The target is a DRBM domain-containing protein from Amanita muscaria.

Target sequence: MSSQDQQQNQAQQVEHNRMWLNNFVQGRQLGNITYNDEENLQEQTWTATVQLNGTNIGTGQAGSKKGARENAAREGLAFLQSQHGN

Starting nanobody, numbered sequentially like the target: EVQLVESGGGLVQPGGSLRLSCAASGRLFGIVNMGWYRQAPGKGRELVAGINTRIDSAGYADSVKGRFTISRDNAKNTLYLQMNSLRPEDTAVYYCAFLKSLGGGYPSDYELYWGQGTLVTVSS

Predicted structure:
Amino acid sequence: MSSQDQQQNQAQQVEHNRMWLNNFVQGRQLGNITYNDEENLQEQTWTATVQLNGTNIGTGQAGSKKGARENAAREGLAFLQSQHGN
Amino acid sequence: EVQLVESGGGLVQPGGSLRLSCAASGRLFGIVNMGWYRQAPGKGRELVAGINTRIDSAGYADSVKGRFTISRDNAKNTLYLQMNSLRPEDTAVYYCAFLKSLGGGYPSDYELYWGQGTLVTVSS
């Protein structure tokens, strides 16, 4: 199986990134998470940007709004967890 | 590996300006997110500005919006923080951070790199 299958398996394994990001932020009282979504109608894709208190912490792209937000949250969680998760 | 060195801190009067620089070196491919944190005495680190390299989009904490501007110079591998209209509550050690993607799809497939910090003191 190819790297595409590996990416699909990895996405399935971390498909709750929005939940984990929210729990991380709320559990540490870091503030508020917001998302900005943009649809590219020509490419039939969505881009999501996730922010902590207005500060960009990640982006993601996918064929759906939900998927784009999940990918953005994955990056945002990595950005925040490395600071706090030593 | 990635090394980050901050500079540009110092003592400045309220209402003044400073520009911080974060010089990056090493293996810089895969950097997807960059930001400035600050830590005031006796407090935790606070993310004040972030920029994403894939969409070239910047964002700011409410406490610094309209006063601080994050930017980058790719030719010099340098991240900047322009701080205007400085206030005593902006006094802190400022750190830059770079997030590197290792190409996987898990959160553990990222590495976060930190500089040593540069002190900004805003006082009369």

Every structure and binding effect described here is computed, not measured.

Problem. Binder S57, in CDR2, hydrogen-bonds to target N56 through backbone and side chain. With S57N, would predicted binding get stronger?

Solution. No, it stays about the same, so the starting nanobody remains the reference. Asparagine keeps only the backbone bond, while binder L99 gains contact with target E75 and binder Y110 bonds to target R74. The serine hydroxyl seems dispensable.

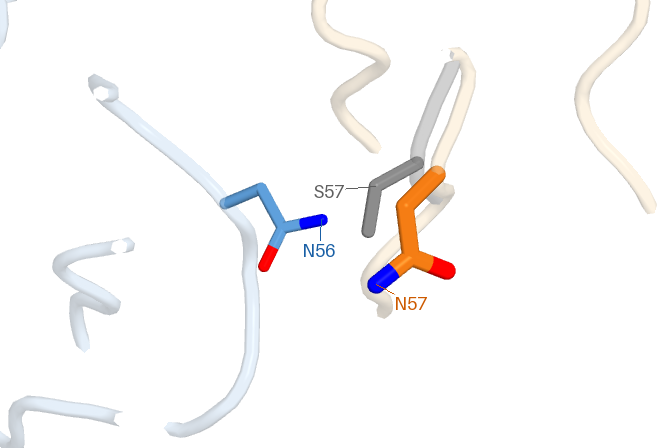
S57N beside target N56, with the old side chain gray, the new one orange and target residues blue. Dashes in these pictures mark polar contacts in a single prediction; the text goes by what most predictions agree on, which may be fewer bonds.

Problem. Binder N52 (CDR2) hydrogen-bonds to target T59 and E75, and binder Y106 (CDR3) rests against target Q10, Q13 and V14. Does N52K+Y106F improve predicted affinity?

Solution. No, it drops, and no reliable pose emerges. Lysine may be too long for this site, or the tyrosine hydroxyl may matter.

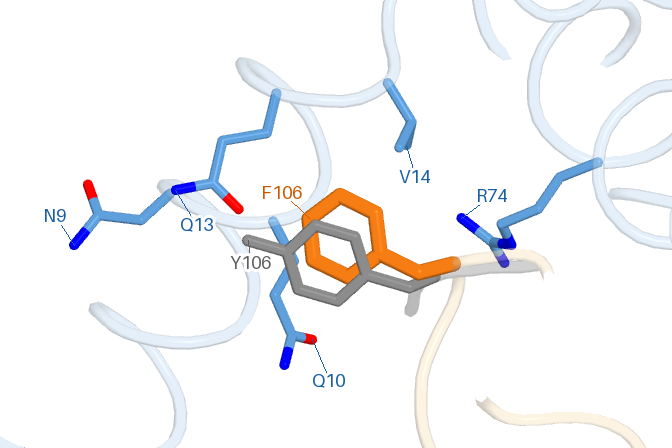
Y106F overlaid on the earlier pose, near target Q10, Q13 and V14.

Problem. Binder A58 (CDR2) grazes target N56, while binder Y106 lies on target Q10, Q13 and V14. Does A58Y+Y106Q lose predicted affinity?

Solution. Yes, affinity is lost, and the placement is uncertain. Added bulk at 58 or removal of the ring at 106 could be responsible.

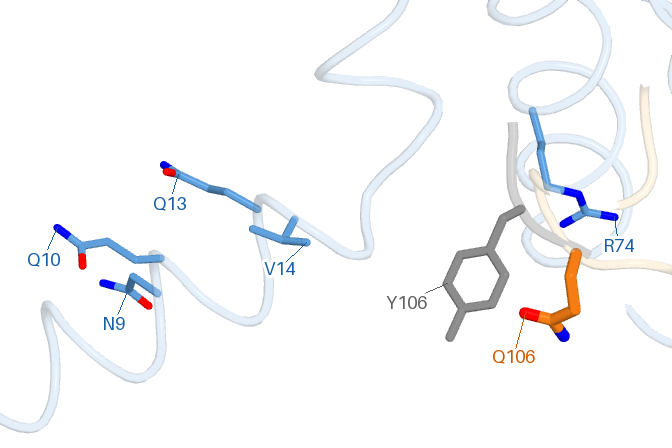
Y106Q near target Q10, Q13 and V14.

Problem. Binder I55 (CDR2) sits against T49 and T59 on the target's strands. Is I55M expected to make the binder stick better?

Solution. No, predicted binding worsens, leaving no dependable contacts to inspect. Both residues are hydrophobic, so branched isoleucine may simply fit these threonines better than flexible methionine.

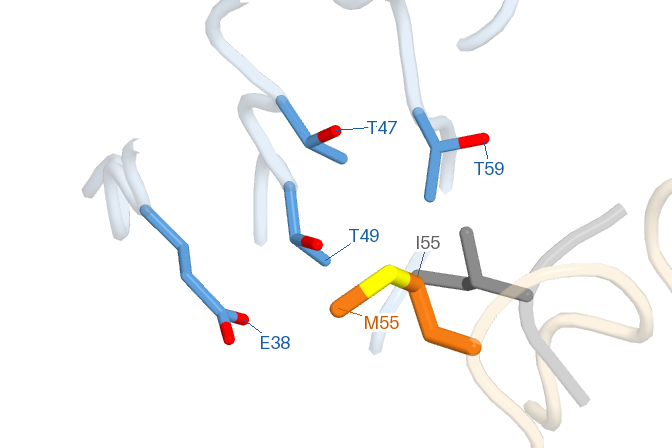
I55M near target T49 and T59.

Problem. In CDR2, binder G50 brushes target T55 and N56, and binder N52 bonds to target T59 and E75. Would G50A+N52G strengthen modelled binding?

Solution. No, it weakens instead, with no settled pose. Glycine at 52 removes the side chain's contacts, and a methyl at 50 may crowd the site.

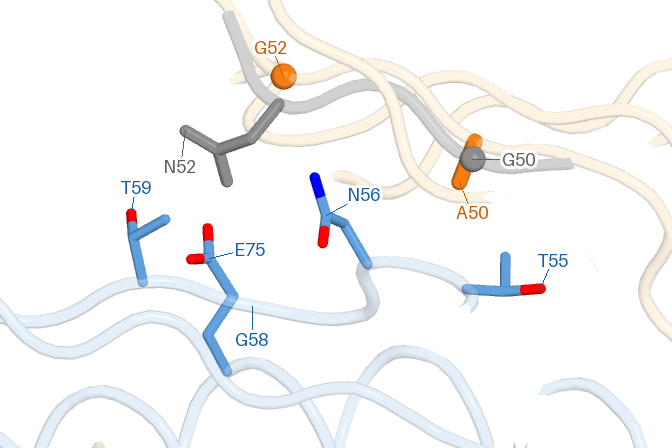
G50A+N52G overlaid on the earlier pose, near target T55, N56, T59 and E75.

Problem. Binder A58 just reaches target N56, and binder L99 (CDR3) leans on A78 and F79 of a target helix. Does A58T+L99G raise predicted affinity?

Solution. No, it falls, and the complex is poorly defined. Stripping leucine from a hydrophobic patch is a plausible cause, though threonine may contribute.

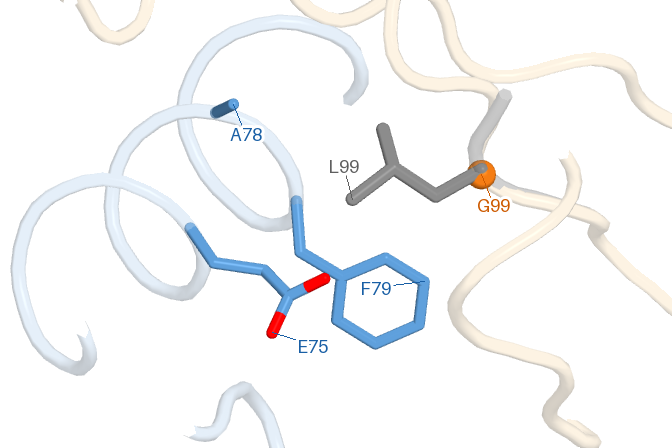
L99G overlaid on the earlier pose, near target A78 and F79.

Problem. In CDR3, binder D109 makes no consistent target contact, while binder Y110 covers target E75 and A78. Does D109T+Y110R lose predicted affinity?

Solution. Yes, and its position on the target is unclear. The pair removes a ring and makes the loop more positive near target R74, either of which could hurt.

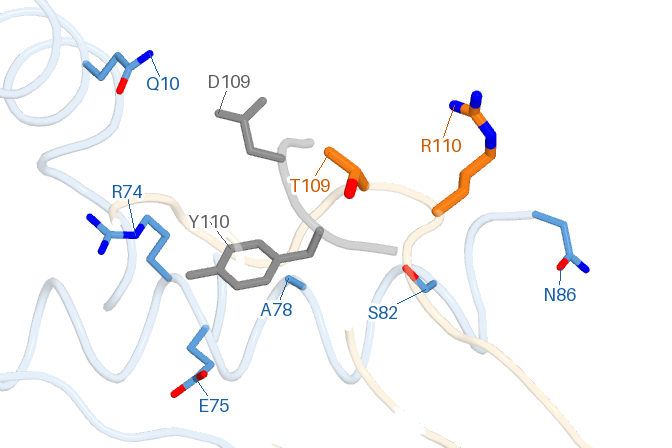
D109T+Y110R overlaid on the earlier pose, near target R74, E75 and A78.

Problem. Binder N52 touches target T59 and hydrogen-bonds to both it and target E75. Does N52L make the binder stick better in the model?

Solution. Yes, predicted binding improves, and this design becomes the reference. Leucine gives up those bonds and nestles against target N56 and G58. Binder Y37 gains a bond to the target's F79 backbone, and binder Y110 one to target R74, while binder N33, R54 and I55 shed some strand contacts. A medium-sized hydrophobic side chain probably suits the flat surface at target G58, where glycine leaves room.

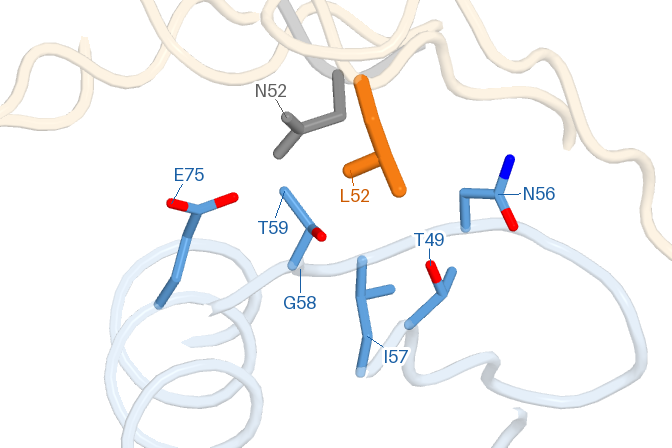
N52L among target N56, G58, T59 and E75.

Problem. Binder L52 lies on target N56 and G58, and binder Y106 on target Q10 and V14. Would L52F+Y106R strengthen predicted binding?

Solution. No, it weakens sharply, without a trustworthy pose. Phenylalanine may overfill the space leucine occupies, and arginine may be repelled by target R74.

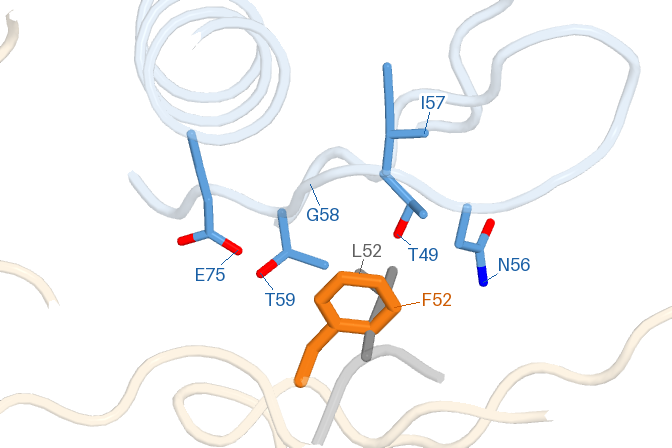
L52F near target N56, G58 and T59.

Problem. Binder L52 contacts target N56 and G58, while binder Y110 bonds to target R74 and covers E75 and A78. Does L52E+Y110E improve predicted affinity?

Solution. No, it drops steeply, and the pose is unresolved. Both substitutions trade packing surface for negative charge near target E75, which may repel them.

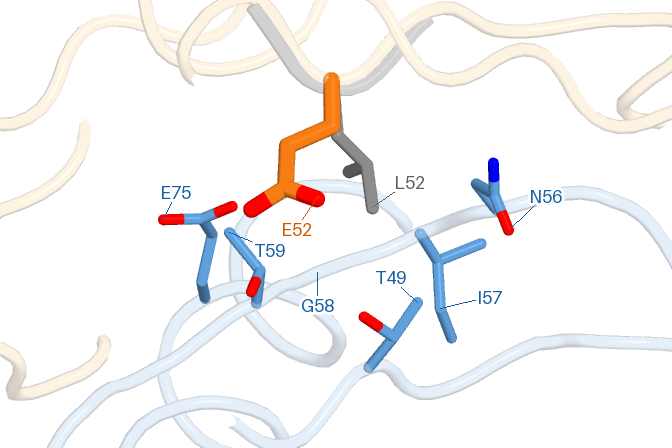
L52E overlaid on the earlier pose, near target G58 and E75.

Problem. Binder N33 (CDR1) bonds to the target's I57 backbone and touches its F79; binder Y113 (CDR3) has no lasting contact. Does N33D+Y113R lose predicted affinity?

Solution. Yes, a great deal, with no reliable placement. Aspartate cannot donate a hydrogen bond as asparagine does, though arginine could also disturb CDR3.

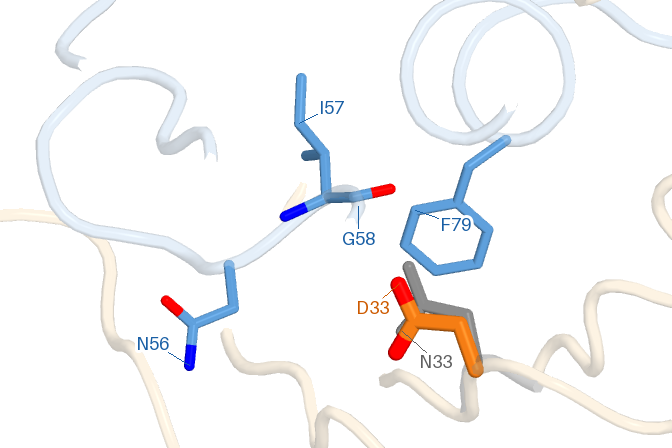
N33D overlaid on the earlier pose, near target I57 and F79.

Problem. In CDR2, binder R54 forms a salt bridge with target E75 and bonds to the target's T59 backbone. Binder G59 skims target G54, T55 and N56. Is R54I+G59A expected to stick better?

Solution. No, predicted binding is much worse and the pose uncertain. Isoleucine can make neither of arginine's polar interactions, a likely cost that this pair alone cannot establish.

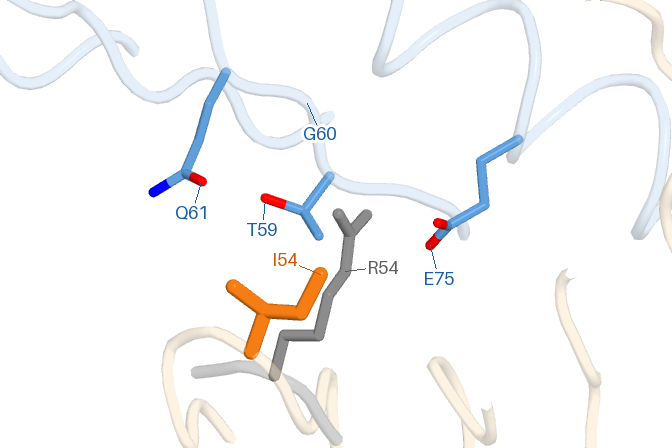
R54I near target T59 and E75.

Problem. Binder N33 meets the target's I57 backbone and F79, and binder A58 lightly touches target N56. Would N33Q+A58H strengthen modelled binding?

Solution. No, it weakens greatly, and no clear pose forms. Glutamine's extra carbon may misplace the amide, or histidine may be too bulky.

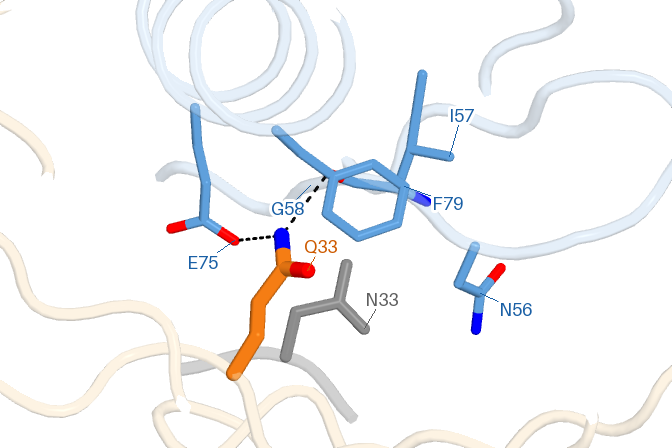
N33Q near target I57 and F79.

Problem. Binder G59 skims target G54, T55 and N56, while binder L112 (CDR3) rests on target F79 and S82. Does G59R+L112F raise predicted affinity?

Solution. No, it falls sharply, leaving the contacts undetermined. Both substitutions add bulk where there may be little room.

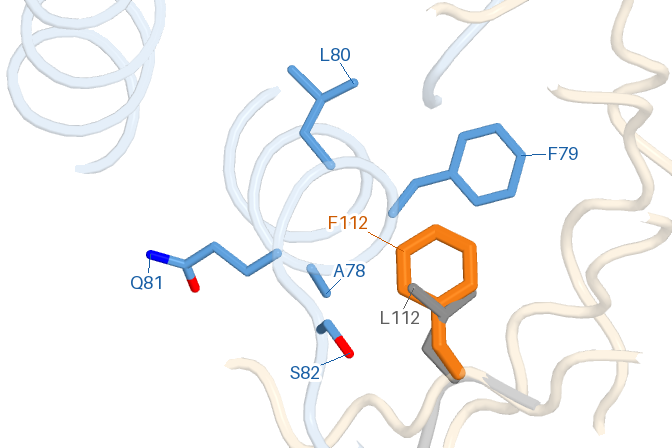
L112F overlaid on the earlier pose, near target F79 and S82.

Problem. In CDR3, binder P107 sits against target R74, and binder S108 has no steady partner. Does P107D+S108G lose predicted affinity?

Solution. No, it gains affinity and becomes the reference. D107 only grazes target R74, but the G108 backbone hydrogen-bonds to it. Binder Y106 leaves target Q10 and V14 for G60 and N71, and bonds to the target's Q61 backbone. Binder R54 loses its bond to the target's T59 backbone. Removing proline and adding glycine plausibly frees the loop to settle differently, though neither substitution can be credited alone.

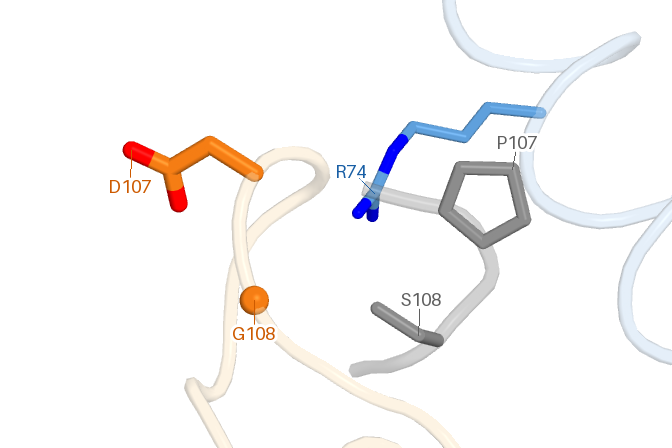
P107D+S108G beside target R74, with the old binder overlaid on the new pose.

Problem. In CDR2, binder T53 makes no regular target contact, and binder G59 lightly meets target G54, T55 and N56. Does T53V+G59A make the binder stick better in the model?

Solution. Yes, predicted binding improves, giving a new reference. V53 still has no steady contact, while A59 presses against target T55 and N56. Its methyl may fill a small gap, although valine could help by shaping the loop. The result also points to R54I as the likelier problem in R54I+G59A.

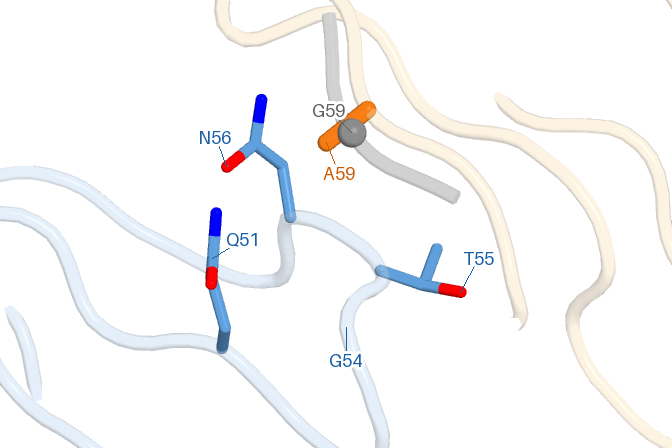
G59A near target G54, T55 and N56.

Problem. Binder G35 (CDR1) just reaches target F79, and binder L112 lies against target F79 and S82. Would G35Q+L112Q strengthen predicted binding?

Solution. No, it weakens greatly, with no dependable pose. Two polar amides beside the target's phenylalanine may crowd it and spoil the hydrophobic contact.

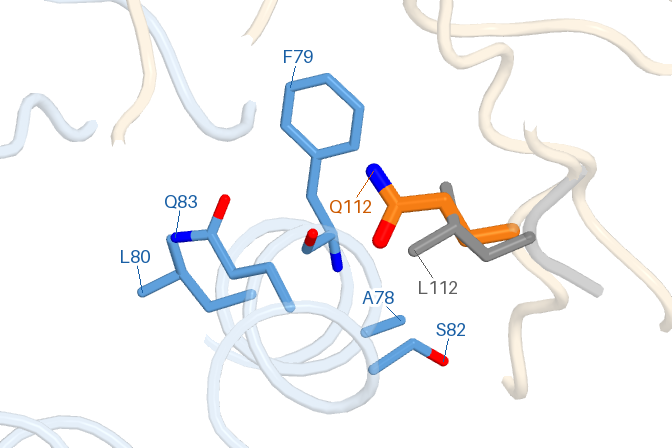
L112Q overlaid on the earlier pose, near target F79 and S82.

The best design carries N52L+T53V+G59A+P107D+S108G. It is predicted to bind far better than the starting nanobody, with a confidently modelled interface.

Final sequence: EVQLVESGGGLVQPGGSLRLSCAASGRLFGIVNMGWYRQAPGKGRELVAGILVRIDSAAYADSVKGRFTISRDNAKNTLYLQMNSLRPEDTAVYYCAFLKSLGGGYDGDYELYWGQGTLVTVSS

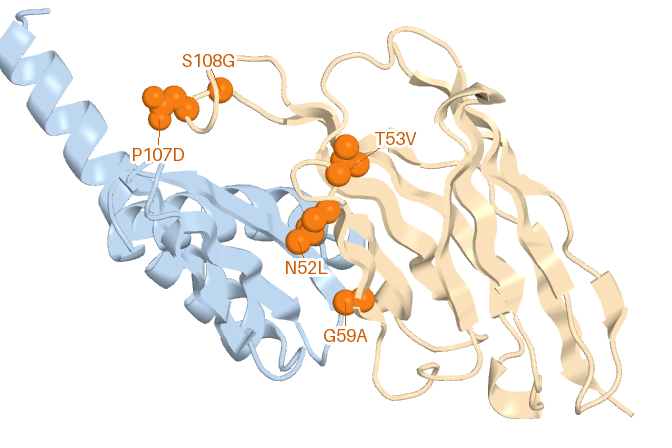
The final complex, with the target pale blue, the binder pale orange and substituted side chains as orange spheres.

The predictions favor a binder that spans the target's T55–T59 strand and its N71–Q83 helix. Along the strand, they favor leucine at binder 52 over target G58, a small residue at binder 59, and asparagine at binder 33 bonding to the target's I57 backbone. Binder S57 and A61 add hydrogen bonds to target N56 and T55.

On the helix, target A78 and F79 appear to want hydrophobic cover, supplied by binder Y37, L47, L99, Y110 and L112. Binder R54 provides a positive partner for target E75. An adaptable CDR3 offers backbone bonds from 106 and 108 to target R74, with the Y106 ring against target G60 and N71.

The predictions disfavor methionine at binder 55. More tentatively, since these substitutions came in pairs, they argue against charge or a large ring at binder 52, extra bulk at 35 or 58, a long side chain at 59, and replacing N33, R54, L99, Y106, Y110 or L112.